# Tracing a nanobody interface on a bacterial DUF1499 protein

The target is a bacterial DUF1499 domain-containing protein, possibly just one domain of it: MNARTFTQLKRTFYGTFSVALALSLVACSGSRPAYLGSPQTALQLCPSSPNCVSSLDNEEESHKITPLPFQTAGTNSAKLSAAIERNPSAEIVVNTESYIYAEYTSDIMGYVDDVEFLIIPSQQRIDVRSASRLGHSDFGVNRQRIEQLRKQLSEN

The starting binder is a 126-residue nanobody (VHH): QVQLVESGGGLVQAGDSLRLSCAASGRTDDINRVAWFRQAPGKEREFVAAISNFVGTQYYADSVRGRFTISKDNAKNTVNLRMNSLKSEDTAIYYCAARDPYRPGNLLQPSGYNYWGQGTQVTVSS

Folding the sequences together gives this model.
């Protein structure tokens, strides 16, 4: 292997590695999952990572959280939307009478939590799923977020 | 594909009022939030106020709360900032900003916005 061939391999390797690493970091750091961004009729169970909470009945205890309190019929989407937007890091992406999806972005460099709410009048409950896109631990942020919303909804 | 044009800046005395306007054109149906930022000489661009599209929630920096009012005119596709009780420290270039709902970001930070106007100068003399 001569000096020209070795230098060319290094440049190509570094260039290829840098581009692949940058694309990987972007994909891991914040791309919206493809199924989010349109209304859903059911929530998915949490993955095994500890950065997800859900009110679905068959969740493992480490992921489980109580459903949000159902409001007066016909007012749930509006009241929940108002509570969500009290947090300036939240942006509502989907907003229907039965389903809300919001993104919460952390202050430091765009970590995103995806939060879904399913309003179920027949069961008098609001199911919720709050999950981080990236990382392993959320330091309790997803659970804390839902408990704050519970408090806000209980204030009338 | 969104264009933002600010207007209403000028030179005023301390205690005066001004009304800034931000006209949006292009594909404005994708805009979830509009904000005002400002940049004083030698300082970083800082958040002033924002208004959401769905609920109309108003957000204010502590330095302007109670003095400034953000409002939206949906018929004209404009967002207005009424600035009362102006102080010399309000002197800055004021920028209108908007965000694409497909790009997440903290709505109190410039990095949370991907469309920007050219800015309008507000100068408050004592």
């Amino acid at each position: 292997m001569n000096a020209r061939t070795f230098t060319q391999l290094k440049r190509t390797f570094y260039g290829t590695f840098s581009v692949a690493l940058a694309l990987s970091l972007v994909a891991c750091s914040g791309s919206r999952p493809a199924y989010l961004g349109s209304p859903q009729t059911a929530l998915q169970l949490c993955p095994s990572s500890p950065n997800c909470v859900s009110s679905l009945d068959n969740e493992e205890e480490s992921h489980k959280i109580t459903p949000l309190p159902f409001q007066t019929a016909g007012t749930n989407s509006a009241k929940l939307s108002a509570a969500i937007e009290r947090n300036p890091s939240a942006e509502i992406v989907v907003n229907t009478e039965s389903y809300i999806y919001a993104e919460y972005t952390s202050d430091i460099m765009g970590y995103v939590d995806d939060v879904e709410f399913l309003i179920i009048p027949s069961q008098q409950r609001i199911d919720v799923r709050s999950a981080s896109r990236l990382g392993h631990s959320d330091f309790g942020v997803n659970r804390q977020r839902i408990e704050q919303l519970r408090k806000q909804l209980s204030e009338n | 594909q969104v264009q933002l044009v600010e207007s209403g800046g000028g030179l005023v005395q301390a205690g005066d009022s001004l009304r800034l306007s931000c006209a949006a054109s292009g594909r404005t149906d994708d805009i979830n939030r509009v904000a005002w930022f400002r940049q004083a000489p030698g300082k970083e661009r800082e958040f002033v106020a924002a208004i959401s599209n769905f609920v109309g929630t108003q957000y204010y920096a502590d330095s302007v709360r109670g003095r400034f009012t953000i409002s939206k005119d949906n018929a004209k596709n404009t967002v207005n900032l009424r600035m009362n009780s102006l102080k010399s420290e309000d002197t800055a270039i004021y920028y209108c900003a908007a965000r694409d709902p497909y790009r997440p970001g903290n709505l109190l930070q410039p990095s949370g916005y991907n469309y920007w106007g050219q800015g309008t100068q507000v100068t408050v003399s004592s």

All structures and outcomes described here are model predictions, not experimental results. Residues are numbered sequentially along each chain, rather than by an antibody scheme.

The site on the target takes in helical residues Ser81 and Glu85, a loop at Pro88, and strand residues Glu91, Ile92 and Asn95. The nanobody's CDR2 meets the helix and reaches the strand, while CDR1 and CDR3 converge on Glu91. CDR3 also touches the target's Arg32, Pro88, Thr105, Asp107 and Val112. Exposed carboxylates and small nonpolar patches make up much of this surface.

## 1. Phe54Met, Thr57Ala, Tyr102Ser and Pro104Ala

With Phe54Met, Thr57Ala, Tyr102Ser and Pro104Ala, the nanobody ranks lower than the starting design. In the original CDR2, Phe54 lies against the target's Ile92 and Asn95, and Thr57 hydrogen-bonds to its Glu85. In CDR3, Tyr102 grazes the target's Arg32 and Pro104 rests on its Val112.

The mutant cannot be placed reliably. Alanine cannot make threonine's side-chain hydrogen bond, and losing proline may loosen CDR3, but no single change can be blamed. The starting design stays.

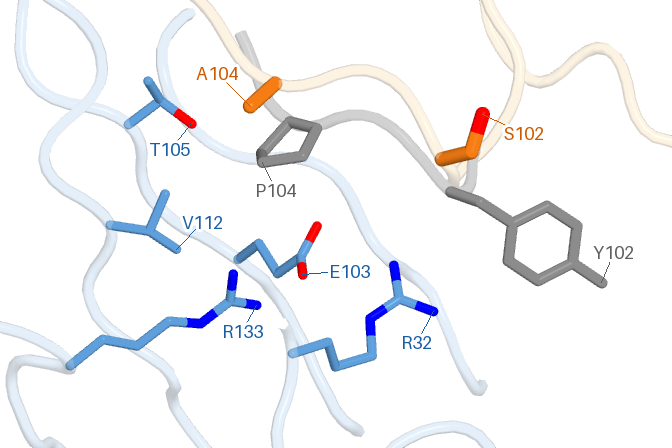
Pro104Ala and Tyr102Ser, laid onto the earlier pose near target Arg32, Thr105 and Val112, with old side chains gray, new ones orange and target residues blue. Only one of the repeated predictions is pictured each time, with dashes for its possible hydrogen bonds; the description keeps to bonds found in a majority of the models.

## 2. Val55Ser, Arg99Lys, Tyr102Leu and Leu108Trp

Together, Val55Ser, Arg99Lys, Tyr102Leu and Leu108Trp are predicted to diminish binding. Val55 normally covers the target's helix at Ser81 and Glu85, Arg99 forms a salt bridge with its Glu91, and Leu108 sits on its Pro88. Tyr102 is only marginally involved.

No dependable pose emerges. Serine offers the helix less nonpolar surface and tryptophan may crowd Pro88, whereas lysine preserves the charge. These effects cannot be separated, and all four changes are dropped.

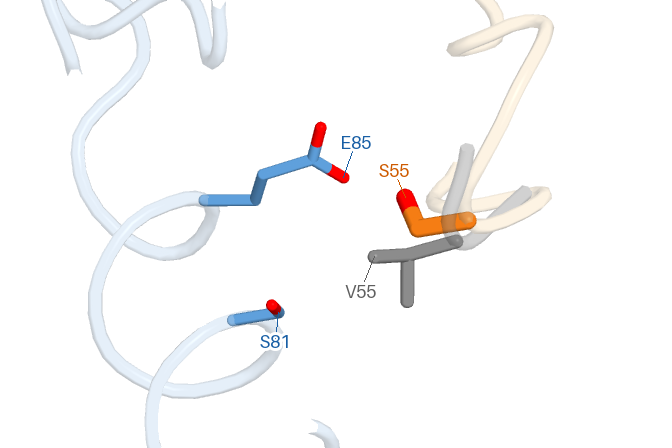
Val55Ser, laid onto the earlier pose beside target Ser81 and Glu85.

## 3. Arg33Tyr, Thr57His, Pro101Tyr and Gly105His

The mutant carrying Arg33Tyr, Thr57His, Pro101Tyr and Gly105His is expected to be a weaker binder. Each original residue makes a hydrogen bond to the target: Arg33 in CDR1 to the backbone of Ala90, Thr57 to Glu85, and Pro101 and Gly105, through their own backbones, to Arg32 and Thr105 respectively.

The mutant's position is uncertain. Adding this much bulk while removing a positive charge near an acidic surface could plausibly disturb the fit. The starting design remains the best so far.

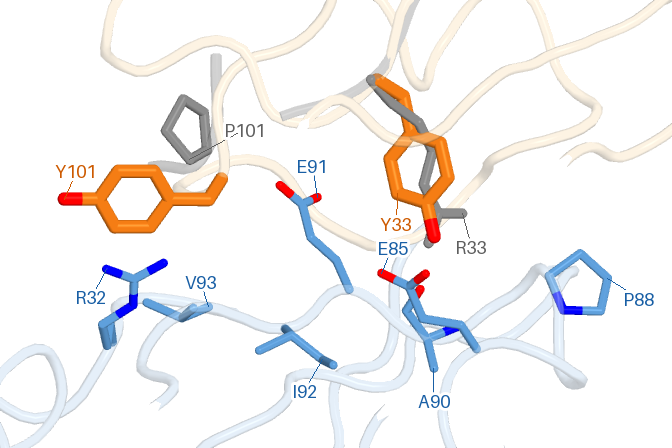
Arg33Tyr and Pro101Tyr, laid onto the earlier pose with target Arg32, Glu85, Ala90 and Glu91.

## 4. Asn32Ser

Asn32Ser, in CDR1, leaves the ranking about where it was. Asparagine both touches and hydrogen-bonds to the target's Glu91, and the shorter serine keeps just the bond. Elsewhere, the binder's Asn106 settles against the target's Asp107, while its Pro104 leaves Val112. A hydroxyl seems an adequate substitute for the amide, but the change is not kept.

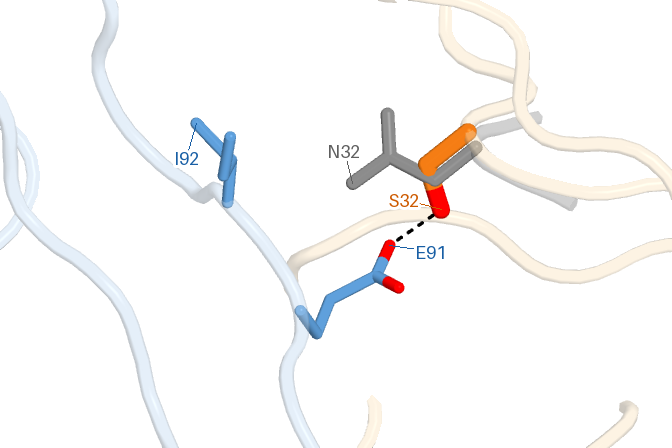
Asn32Ser next to target Glu91 and Ile92.

## 5. Tyr59Trp

The predicted effect of Tyr59Trp is negative. This CDR2 tyrosine does two jobs, laying its ring on the target's Pro88 and hydrogen-bonding to the backbone of Glu85. Tryptophan yields no trustworthy pose. It is still aromatic, but it is broader and carries its hydrogen-bond donor in a different place, so it probably cannot do both jobs at once. Tyrosine stays.

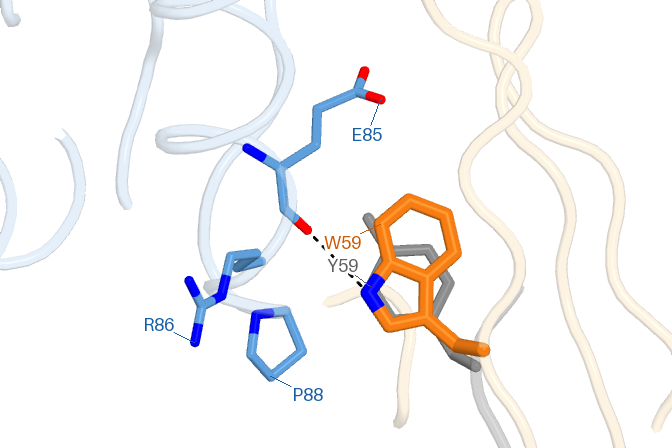
Tyr59Trp near target Glu85, Arg86 and Pro88.

## 6. Arg33Gln, Pro101His, Gly105Asp and Asn106Arg

Combining Arg33Gln, Pro101His, Gly105Asp and Asn106Arg lowers the ranking. The original residues hydrogen-bond, in that order, to the target's Ala90 backbone, Arg32, Thr105 and Asp107. The mutant has no well-defined placement.

Arginine might seem a natural partner for Asp107, but the same mutant loses the charge of Arg33 and puts a carboxylate where glycine had no side chain. The cause is unresolved, and none of the changes is carried forward.

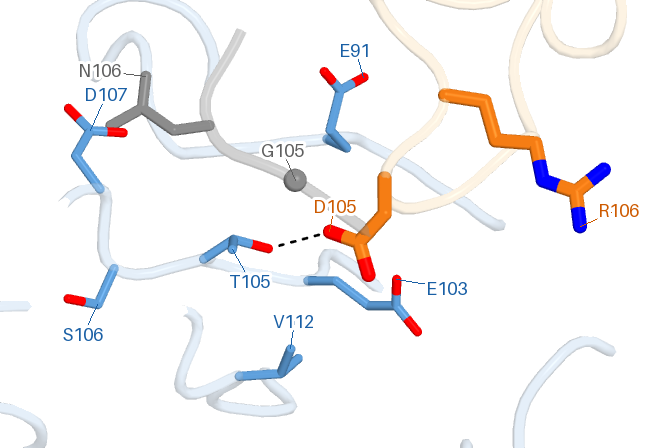
Gly105Asp and Asn106Arg near target Thr105, Ser106 and Asp107.

## 7. Thr57Gly and Tyr59Phe

Thr57Gly with Tyr59Phe gives a mutant expected to bind more weakly. Both changes remove a CDR2 hydroxyl directed at the target's Glu85, although phenylalanine keeps a ring that could cover Pro88. The complex is no longer modelled with confidence. Losing those hydrogen bonds is a likely explanation, though glycine may also make the loop floppier. The pair is discarded.

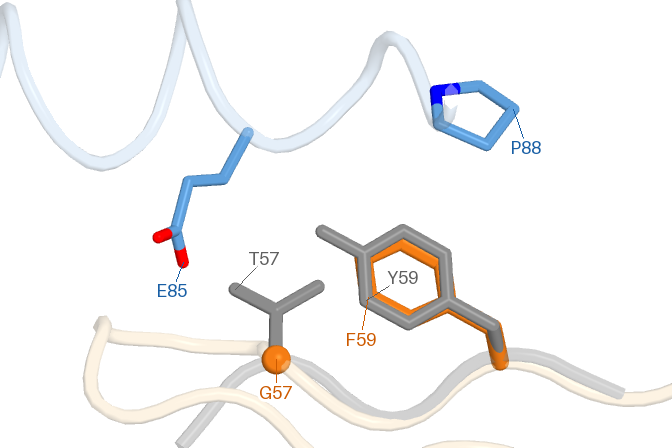
Tyr59Phe and Thr57Gly, laid onto the earlier pose by target Glu85 and Pro88.

## 8. Pro101His

On its own, Pro101His is predicted to boost binding. Histidine makes the same backbone hydrogen bond to the target's Arg32 that proline did, so the contacts do not explain the gain. Releasing proline's constraint on the CDR3 backbone is one possibility. This change was also present in mutant 6, a reminder that a losing combination can hide a useful member. It becomes part of the best design so far.

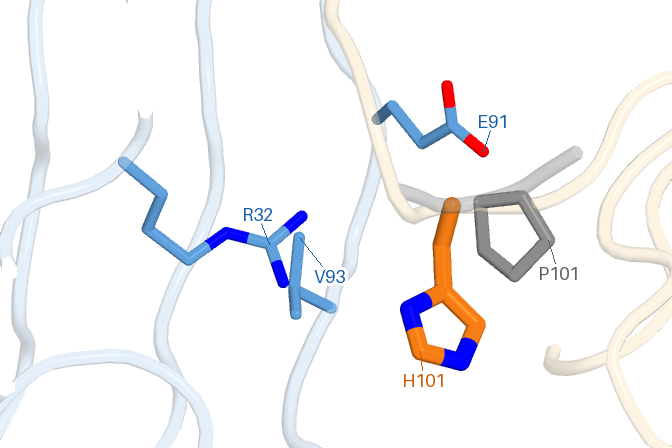
Pro101His among target Arg32, Glu91 and Val93.

## 9. Gln109Arg

Gln109Arg makes little difference to the ranking. The CDR3 glutamine has no persistent contact with the target, and arginine only brushes its Asp107. An opposite charge nearby apparently counts for little when no salt bridge forms. Glutamine is retained.

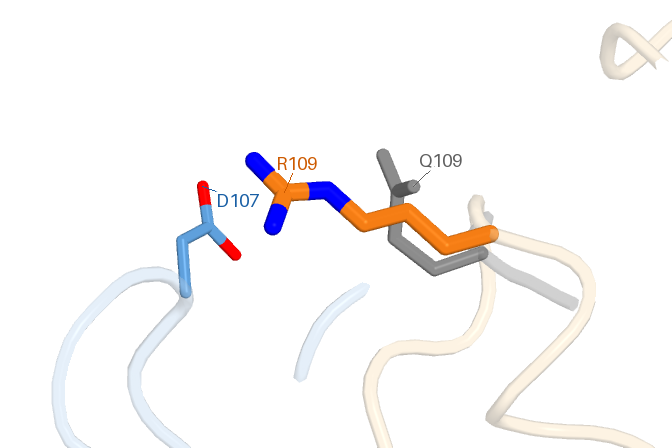
Gln109Arg and target Asp107.

## 10. Arg33Trp and Thr57His

Arg33Trp and Thr57His together rank far lower. In the best design so far, Arg33 forms a salt bridge with the target's Glu85 as well as its bond to the Ala90 backbone, and Thr57 both touches and hydrogen-bonds to that glutamate.

The mutant finds no convincing pose. Swapping these partners of Glu85 for rings probably disrupts the polar network around it, although the share of each change is unknown. Neither is kept.

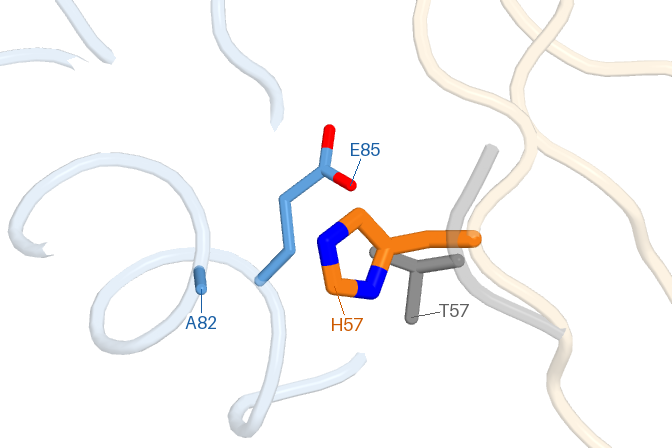
Thr57His, laid onto the earlier pose beside target Ala82 and Glu85.

## 11. Asn106His

With Asn106His, predicted binding is essentially unchanged. Histidine preserves the CDR3 asparagine's hydrogen bond to the target's Asp107, and its ring also presses against that residue and Ser89. The larger side chain fits, but extra contact alone brings no clear benefit, and the change is set aside.

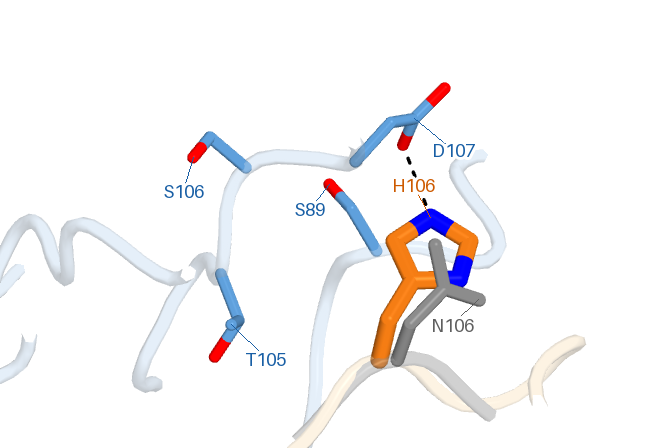
Asn106His with target Ser89, Thr105, Ser106 and Asp107.

## 12. His101Val

His101Val has a strongly negative predicted effect. Histidine's contact is a backbone hydrogen bond to the target's Arg32, which valine could in principle also make, yet the mutant cannot be positioned with any certainty. The contacts leave this unexplained. A β-branched residue may shift the conformation of CDR3 in this particular sequence background. Histidine stays.

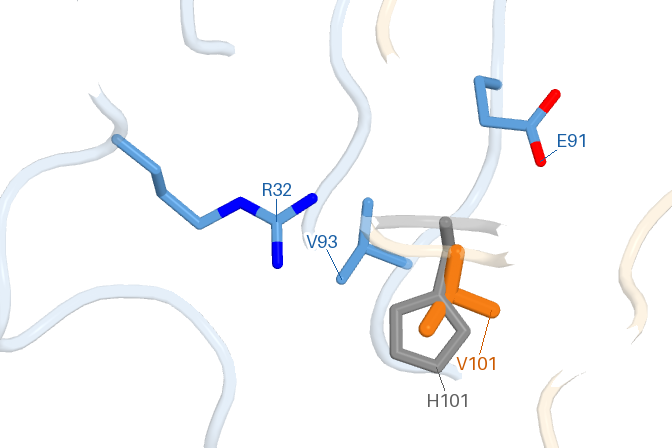
His101Val near target Arg32, Glu91 and Val93.

## 13. His101Tyr

The His101Tyr mutant also ranks lower. No reliable pose is obtained, so the fate of the backbone bond to the target's Arg32 is unknown. Tyrosine is a longer aromatic residue than histidine, and the result suggests that simply having a ring here is not enough. The best design so far is unchanged.

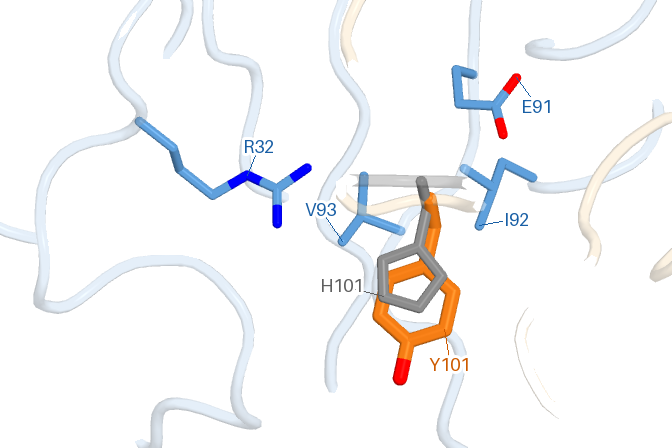
His101Tyr alongside target Arg32, Glu91, Ile92 and Val93.

## 14. Val55Leu and Asn106His

Pairing Val55Leu with Asn106His gives a mutant expected to be a stronger binder. Leucine lies on the target's Ser81 and Glu85, as valine did, and its longer reach may cover the helix better. His106 now rests against the target's Pro88, Ser89 and Asp107 without the hydrogen bond to Asp107. The binder's Asn32 also loses a bond to the Ile92 backbone.

Since Asn106His alone was neutral, leucine probably contributes, either by itself or in concert with histidine. Both changes are carried forward.

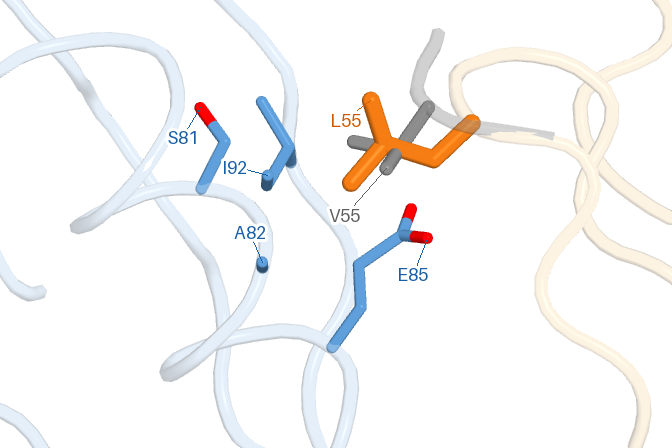
Val55Leu with target Ser81, Ala82, Glu85 and Ile92.

## 15. Arg99Lys

Arg99Lys ranks higher than the best design so far. Lysine keeps the salt bridge to the target's Glu91 and also lies snugly against it, suggesting that the slimmer cation fits better in this background. The binder's Gln109 gains contact with the target's Asp107, while Arg33 loses its bond to Ala90 and Tyr59 eases off Pro88. The change is kept, despite having been part of the lower-ranking mutant 2.

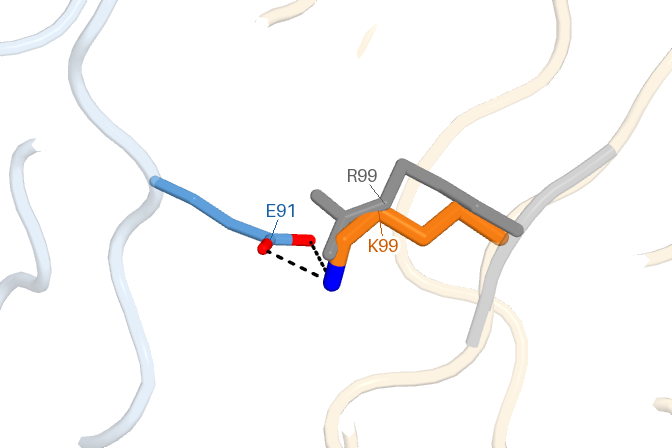
Arg99Lys facing target Glu91.

## 16. Asn32Arg, Phe54Leu, His101Val and Ser111Asn

The set Asn32Arg, Phe54Leu, His101Val and Ser111Asn is predicted to boost binding. The binder's new Arg32 lies against the target's Glu91 without asparagine's hydrogen bond. Leu54 touches the target's Ile92 and Asn95, where phenylalanine had come to touch only Ile92. Val101 keeps the backbone bond to the target's Arg32 and adds a nonpolar contact with its Val93. Position 111 has no lasting target contact before or after.

Elsewhere, the binder's Arg33 gains a salt bridge with the target's Glu91, and His106 reaches its Ser106. No one change can take the credit. Valine at 101 was very unfavorable in mutant 12, so its effect appears to depend on the surrounding sequence. All four changes are kept.

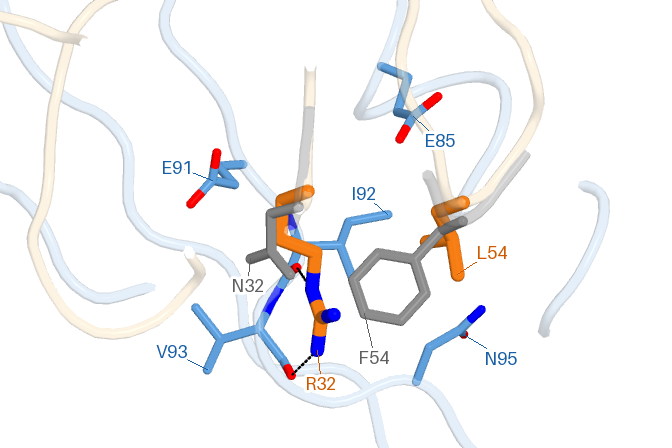
Phe54Leu and Asn32Arg near target Glu85, Glu91, Ile92 and Asn95.

## The final design

Mutant 16 is the best overall, ranking far higher than the start, with a confidently modelled interface. It carries Asn32Arg, Phe54Leu, Val55Leu, Arg99Lys, Pro101Val, Asn106His and Ser111Asn.

Its sequence is: QVQLVESGGGLVQAGDSLRLSCAASGRTDDIRRVAWFRQAPGKEREFVAAISNLLGTQYYADSVRGRFTISKDNAKNTVNLRMNSLKSEDTAIYYCAAKDVYRPGHLLQPNGYNYWGQGTQVTVSS

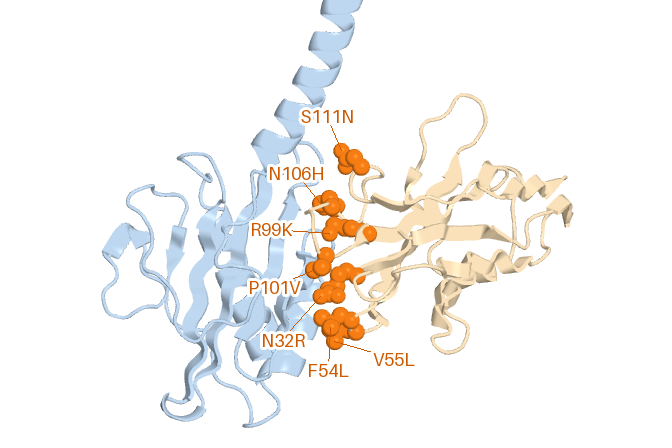
The whole final complex, with the target pale blue, the binder pale orange and side chains that differ from the start as orange spheres.

## What this target wants from a binder

The predictions favor distinct partners for the target's glutamates. Glu85 is served by small or precisely placed hydroxyl donors: the binder's Ser52 and Thr57, with Tyr59 reaching its backbone. Glu91 suits positive charge, supplied by salt bridges from Arg33 and Lys99, with the binder's Arg32 alongside.

Around these, the models favor moderately sized nonpolar side chains: Leu55 on the target's helix, Leu54 on Ile92, Pro104 on Val112, and Leu107 and Leu108 on Pro88. The binder's His106 spreads across the target's surface at Pro88, Ser89 and Asp107. CDR3 also bonds to the target through its backbone at Val101, Gly105 and Leu107, so loop shape probably matters as much as side-chain chemistry. Position 101 is sensitive to context, with histidine favored in one background and valine accommodated in another.

The predictions argue against tryptophan at 59, tyrosine at 101 and stripping the hydroxyls around Glu85. Every mutant that replaces Arg33, Thr57 or Gly105 ranks lower, though always with other changes present. Neither a nearby charge nor a larger contact area is enough by itself to improve predicted binding.